# Fitting an antibody to a tail terminator

A histidine stands out on the target, a tail terminator protein, offering a ring that can both pack and hydrogen-bond amid β-strands of mixed nonpolar and charged residues. The binder is an antibody Fv.

Target sequence: MTDNGFPDALEKVIGALNTALPLAYVGDELPPQTALENRLPIVLVQDVPGGSRAVPWQAGGGPLIDVFAADFYILGRNREQSREYAARTRGILFSLVYRDDIEIKKVIEVSAFSRATDFNPRVKREHGEYHFHIGRDTA

Starting Fv: VH: EVQLVESGAEVKKPGSSVKVSCKASGGTFSNYAISWVRQAPGQGLEWMGRIVPETGIARYAQKFQGRVTITADESTSTAYMELSSLRSEDTAVYYCARDLEPGKPYAMAYWGQGTTVTVSS VL: QSALTQPASVSGSLGQSVTISCTGTSSDPVRENTVSWYQQHPGKAPNLMIYDTNRPSGVSNRFSGSKSGNTASLTISGLQAEDEADYYCSSLDLNNRSVFGGGTKLTVL

This is the structural model for those sequences.
Amino acid sequence: MTDNGFPDALEKVIGALNTALPLAYVGDELPPQTALENRLPIVLVQDVPGGSRAVPWQAGGGPLIDVFAADFYILGRNREQSREYAARTRGILFSLVYRDDIEIKKVIEVSAFSRATDFNPRVKREHGEYHFHIGRDTA
Amino acid sequence: EVQLVESGAEVKKPGSSVKVSCKASGGTFSNYAISWVRQAPGQGLEWMGRIVPETGIARYAQKFQGRVTITADESTSTAYMELSSLRSEDTAVYYCARDLEPGKPYAMAYWGQGTTVTVSS
Amino acid sequence: QSALTQPASVSGSLGQSVTISCTGTSSDPVRENTVSWYQQHPGKAPNLMIYDTNRPSGVSNRFSGSKSGNTASLTISGLQAEDEADYYCSSLDLNNRSVFGGGTKLTVL
């Protein structure tokens, strides 16, 4: 949980992806450049700026649900690997609502994975954006 | 059939703000991204930002960061774009547009009729 | 200046084909599967013609989109008088923001 009172949804999403993708490096930071190609495939999860929001309760304040937005970058050795891991990541993200240990109530696909350019020509990149409704303690 | 209807034309003075509305009908609202795109007279299209109404989270073009606020009201199926600190170069037609399908924000398929905003002293 | 470069104008004769290009920069390259093309007649809102390589329902198969390297292209075959319009490409940038090209005026001779 973060100090701002919202669940640490980023950490929970990364954890779920790590468990489901044991051959991938999953994190919110890239590995050091010297190790980057050896760690492929990589799933990079980054907050969207301004992408966390609480919905106040009626009649007393306090959040009923939280919203969390993240960018997902898949870095692969080739297009086949990046597309494979993009598809697997997508499937895992949509499965999160069925897990009792994760407080995610809904997954919204804002931008499906699509190719993005990497400055390193040996790396093929996919980029998607997903928003999450996350639960908090029920009243 | 999906329709987007924008609010009427506005004449504004420099330094003021304008808020344009975009009411959607004929389909679901909350899970489709709504973009705002403007076009100055004789000029091209310029993307300003995008919101997902269900989450209320918006992403803005860097040029407009700090001056534009995009919001949505699910209960009325209406998106809003507010542009502050108006200048004469903000004179343009302002369009709202909805995605063809969720997950493809690059495919703006349904467009409002455009709202002319004129900024003059 | 626009992050996506289009020729200012192109022309073609009735029944011929024309191709309009859309090229990214090194800092704002074209994202291959996020390119879309819009047709705009004077005084009207833009109309989506192509997204990625797909045509929305109701768009003539005379319109097709392609991409090679950092350049996307719109090809219009069998030119008709009503094809005379402004054409814009669009793509997502690396931060998932949309960018438009500067636009191309198509004249049908």

Every structure here is predicted, and every outcome is computed from those models rather than measured. Binder residues carry H: or L: for the heavy or light chain and are numbered sequentially along each, while target residues, such as that histidine, His131, have no prefix. Each variant is made from and compared with the incumbent, the best design so far.

## CDR-H2 and the strands around His131

What does H:Thr55 to Gln do in CDR-H2? It brings a large predicted loss. The threonine rests against Val67 and His131, hydrogen-bonds to His131, and reaches Arg53 through a backbone hydrogen bond. The variant cannot be placed reliably on the target, so its contacts are unknown, but glutamine may be too long for this niche.

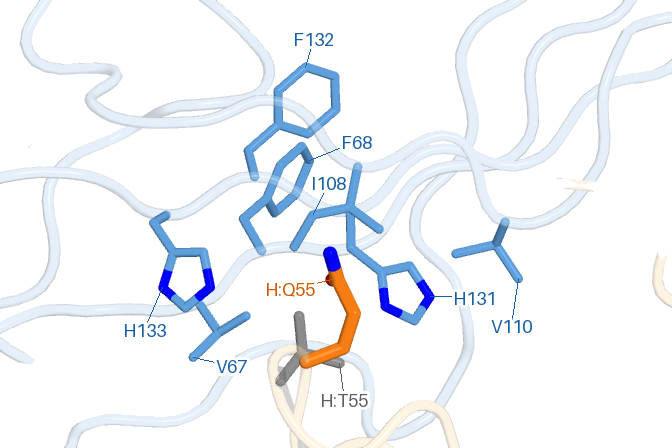
H:Thr55 to Gln, overlaid on the incumbent's pose near Val67 and His131, with the old side chain gray, the new one orange and target residues blue. Here and below, any dashes link polar atoms that lie close in one sampled model; the text counts only contacts that most of the models share.

What if H:Thr55 to Gln comes with L:Pro29 to Asn in CDR-L1? This variant also underperforms badly in silico. The proline normally lies against Thr117, but again no trustworthy arrangement emerges. Since the glutamine alone is so costly, we learn little about the asparagine.

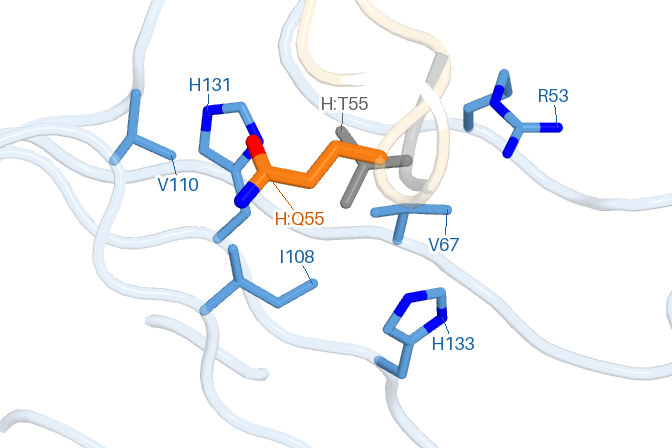
H:Thr55 to Gln in the paired variant, overlaid on the incumbent's pose beside Arg53, Val67 and His131.

How do H:Gly56 to Glu and H:Arg59 to Lys, both in CDR-H2, fare together? The predicted effect is strongly negative. The glycine only grazes Arg53, whereas the arginine leans on Val48 and forms salt bridges with Asp71 and Glu129. Lysine keeps the charge but lacks arginine's broad, forked tip, which may be needed to span those acids. The variant's placement is uncertain, and either substitution could be responsible.

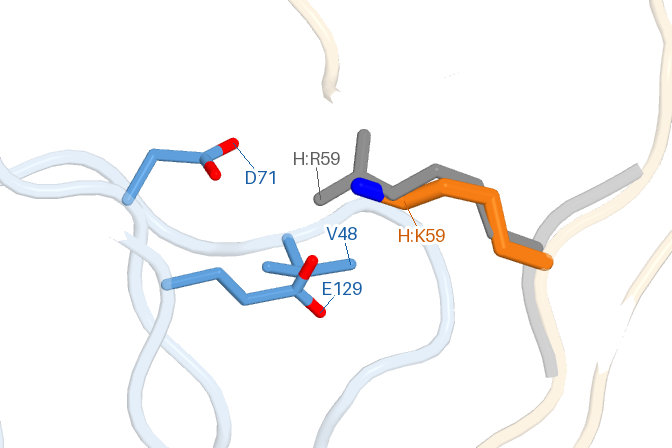
H:Arg59 to Lys, overlaid on the incumbent's pose with Val48, Asp71 and Glu129.

What about H:Ile57 to Tyr in the same loop? It is predicted to destabilize the complex severely, so the starting design remains the incumbent. Isoleucine sits on a largely nonpolar patch formed by Gly51, Val67, Ala69 and His131. Tyrosine yields no dependable pose, suggesting that its flat, polar-tipped ring suits the patch less well than a branched hydrocarbon.

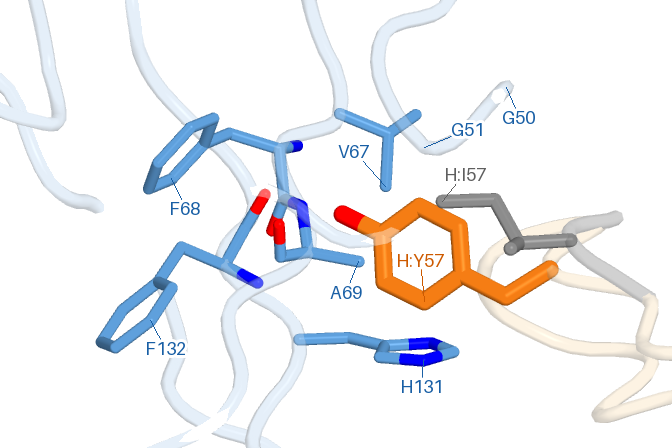
H:Ile57 to Tyr, overlaid on the incumbent's pose among Gly51, Val67, Ala69 and His131.

## CDR-H1 and CDR-L3

What follows from H:Phe29 to Leu in CDR-H1 together with L:Arg97 to Thr in CDR-L3? The result is a large predicted gain, and both substitutions carry forward. Neither position holds a consistent target contact before or after. Elsewhere, H:Arg50 gains a salt bridge with Glu129 and H:Arg59 settles against that same glutamate, while H:Glu54 stops packing against Lys106. The smaller side chains may let neighbouring loops adjust, though neither substitution can be credited alone.

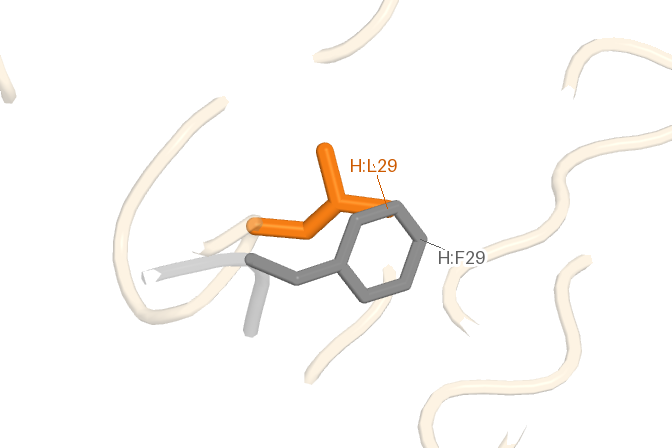
H:Phe29 to Leu, with no target residue near enough to draw.

## The nonpolar patches and their edges

How does the new incumbent respond to H:Ile57 to Gln plus L:Pro29 to Tyr? The variant underperforms by a wide margin in silico. Glutamine keeps Gly51, Val67 and His131 but trades Ala69 for Arg53, and tyrosine only brushes Thr117, where proline sat firmly. New links from L:Glu32 to Lys124 and from L:Asn33 to Thr117 come alongside lost hydrogen bonds from L:Arg31 to Ser114 and the Arg115 backbone. An amide on a nonpolar patch and a rearranged CDR-L1 are both plausible causes.

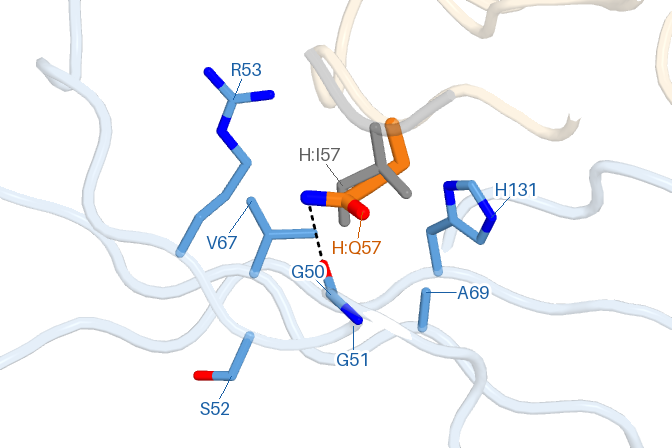
H:Ile57 to Gln beside Gly51, Arg53, Val67, Ala69 and His131.

Does H:Asn31 to His in CDR-H1 make a difference? The predicted effect is about neutral, and the incumbent stays. Asparagine skims Lys106, Ile108 and Glu109, and histidine skims Lys106 and Ile108. Such glancing contact probably gives either side chain little influence.

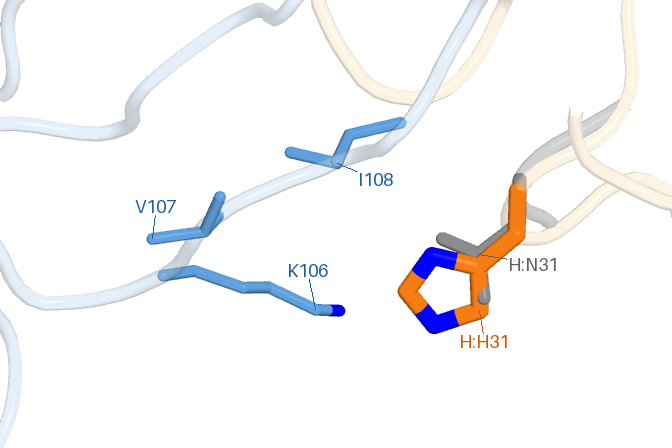
H:Asn31 to His near Lys106, Val107 and Ile108.

What happens with H:Val52 to Trp in CDR-H2? It produces a predicted loss. Tryptophan meets Val110 and His131 just as valine does, and H:Ile57 picks up Arg53, but H:Gly103 in CDR-H3 loses its backbone-to-backbone hydrogen bond with Glu109. The bulky ring may nudge that loop away from the target strand.

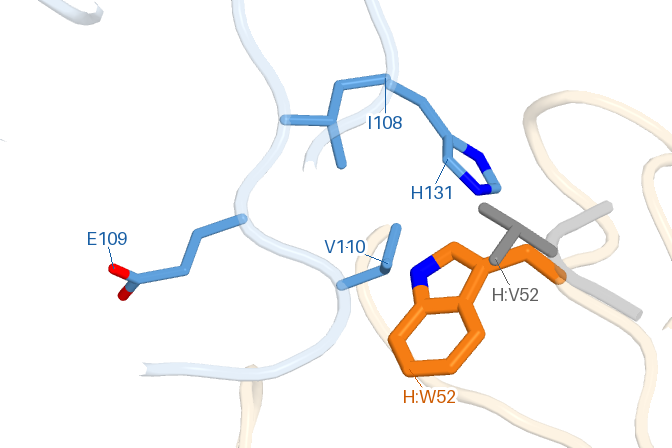
H:Val52 to Trp with Ile108, Glu109, Val110 and His131.

## CDR-L3 and the surface around His127

Where does L:Ser98 to Val in CDR-L3 lead? It outperforms the incumbent in silico and takes its place. Neither serine nor valine steadily touches the target, but nearby hydrogen bonds appear: L:Arg31 to the Ser114 backbone, the L:Leu94 backbone to His127, and L:Asn96 to Asp71. L:Asn96 also gives up its packing against His127. A β-branched valine may steady the loop in a shape that favors these polar contacts.

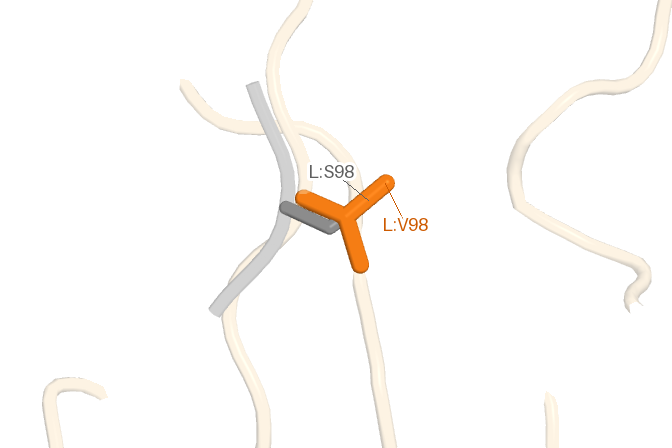
L:Ser98 to Val, with no target residue within drawing distance.

## The tips of CDR-H2 and CDR-H3

What does H:Ile57 to Tyr do here, joined by H:Lys104 to Gly in CDR-H3? The pair is predicted to destabilize the complex greatly. Tyrosine retains the isoleucine's partners, adds Ser52 and hydrogen-bonds to the Val67 backbone, while either residue at H:104 scarcely reaches Val110. Despite some gains elsewhere, H:Arg59 loses its packing with Val48 and Glu129, as does H:Pro105 with Ser111. Accommodating the ring may displace its neighbours, which would fit tyrosine's earlier result, although glycine could also loosen CDR-H3.

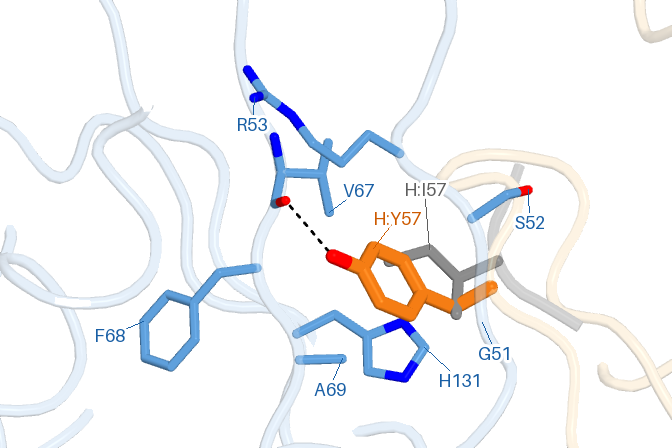
H:Ile57 to Tyr against Gly51, Ser52, Val67, Phe68, Ala69 and His131.

How about H:Glu54 to Ile with H:Thr55 to Asp, which shifts a negative charge one step along CDR-H2? A large predicted loss follows. Glutamate forms a salt bridge with Lys106 and lies against Ile108, whereas isoleucine leaves both for His133. Aspartate preserves the threonine's contacts and adds a hydrogen bond to His133, but H:Ile57 slips off Phe68 and Ala69, and L:Leu94 off Ala116. The missing salt bridge and a charge beside nonpolar Val67 could each contribute.

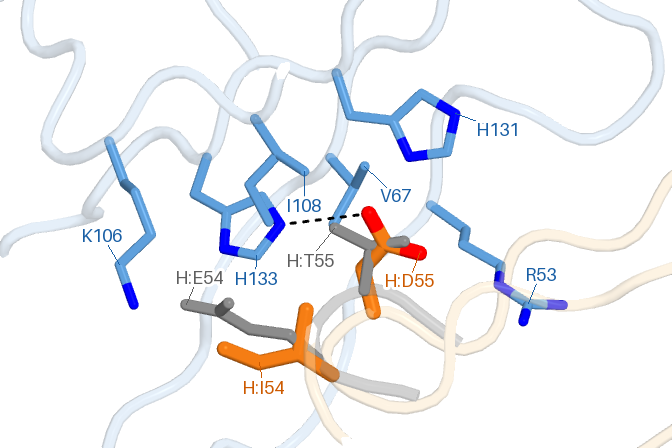
H:Glu54 to Ile and H:Thr55 to Asp near Val67, Lys106, Ile108, His131 and His133.

And H:Glu54 to Phe on its own? The predicted effect is negative. The ring covers Lys106, Ile108 and His133 but cannot form the salt bridge. H:Asn31 gains a hydrogen bond to Lys106, while H:Arg59 loses packing and L:Asn96 exchanges its bond to Asp71 for one to Ser111. Both variants at H:54 suggest that nonpolar contact is a poor replacement for pairing with the lysine's charge.

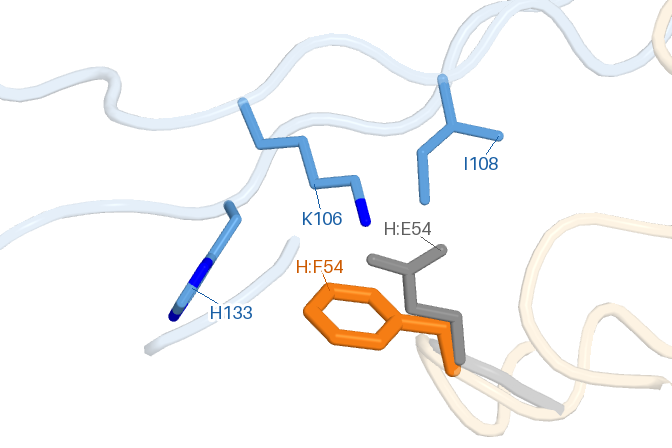
H:Glu54 to Phe alongside Lys106, Ile108 and His133.

## The base of CDR-H3

What comes of H:Asp99 to Asn? It gives a predicted gain and becomes part of the incumbent. The substitution removes a charge while keeping nearly the same shape. Neither residue has a lasting target contact, and the only change elsewhere is that H:Ile57 leaves Phe68, so the contacts do not explain the result.

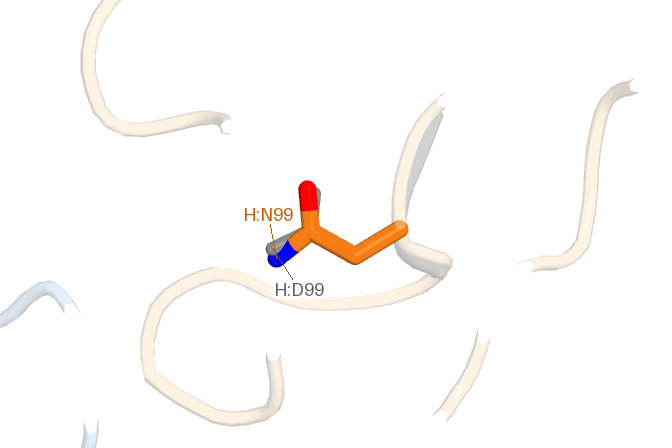
H:Asp99 to Asn, with no target residue close enough to show.

## The strand from Val67 to Tyr73

How does H:Ile57 to Trp combine with L:Asn96 to Thr in CDR-L3? The variant underperforms in silico and is set aside. Tryptophan keeps the isoleucine's partners and extends to Val48 and Gly50, while H:Arg59 loses Val48 and H:Thr55 its backbone bond to Arg53. Threonine rests against Tyr73 and His127, forgoing the asparagine's hydrogen bonds to Asp71 and the Gly128 backbone, and L:Arg31 loses its bond to the Ser114 backbone. The added packing seems not to repay the lost polar contacts, though the two substitutions cannot be separated.

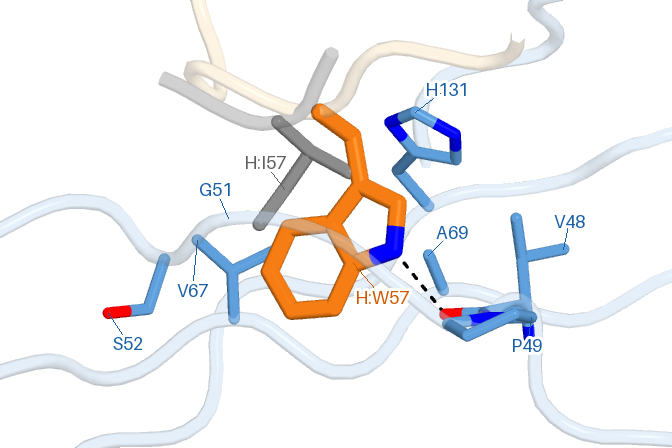
H:Ile57 to Trp among Val48, Gly51, Ser52, Val67, Ala69 and His131.

## What this target wants

The best design overall carries H:Phe29 to Leu, H:Asp99 to Asn, L:Arg97 to Thr and L:Ser98 to Val. It far outperforms the starting Fv in silico, and its interface is modelled with confidence.

Final Fv: VH: EVQLVESGAEVKKPGSSVKVSCKASGGTLSNYAISWVRQAPGQGLEWMGRIVPETGIARYAQKFQGRVTITADESTSTAYMELSSLRSEDTAVYYCARNLEPGKPYAMAYWGQGTTVTVSS VL: QSALTQPASVSGSLGQSVTISCTGTSSDPVRENTVSWYQQHPGKAPNLMIYDTNRPSGVSNRFSGSKSGNTASLTISGLQAEDEADYYCSSLDLNNTVVFGGGTKLTVL

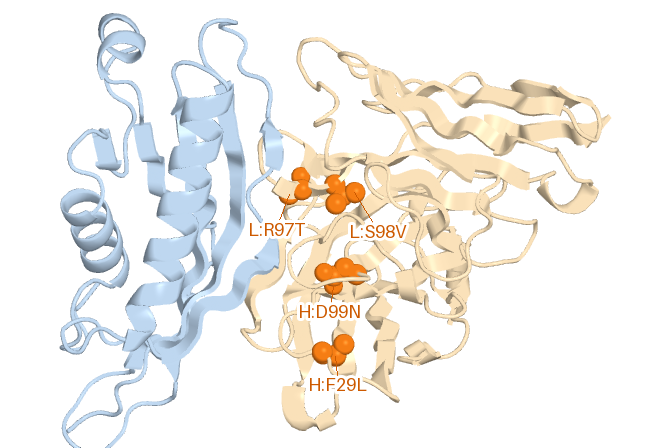
The whole final complex, with the target pale blue, the binder pale orange and side chains that differ from the start as orange spheres.

The predictions favor compact, branched side chains around His131: H:Val52 against Val110, H:Ile57 over Val67 and Ala69, and H:Thr55 hydrogen-bonding to the histidine itself. Around that core they favor matched charges, with H:Glu54 facing Lys106, H:Arg59 spanning Asp71 and Glu129, and H:Arg50 joining it at Glu129.

The modelled interface also rests on backbone pairing from H:Gly103 to Glu109 and Ala112, hydrogen bonds from L:Arg31 and L:Asn96, and a salt bridge from L:Glu32 to Arg115. Nonpolar H:Pro105, L:Leu94 and L:Pro29 meet Ser111, Ala116 and Thr117, respectively. None of these positions is varied alone, so their requirements are less certain.

The predictions argue against aromatic rings at H:52, H:54 and H:57, against glutamine at H:55, and against trading salt bridges or hydrogen bonds for more packing. They favor keeping the contacting side chains and making modest substitutions at nearby loop positions that have no steady contact with the target.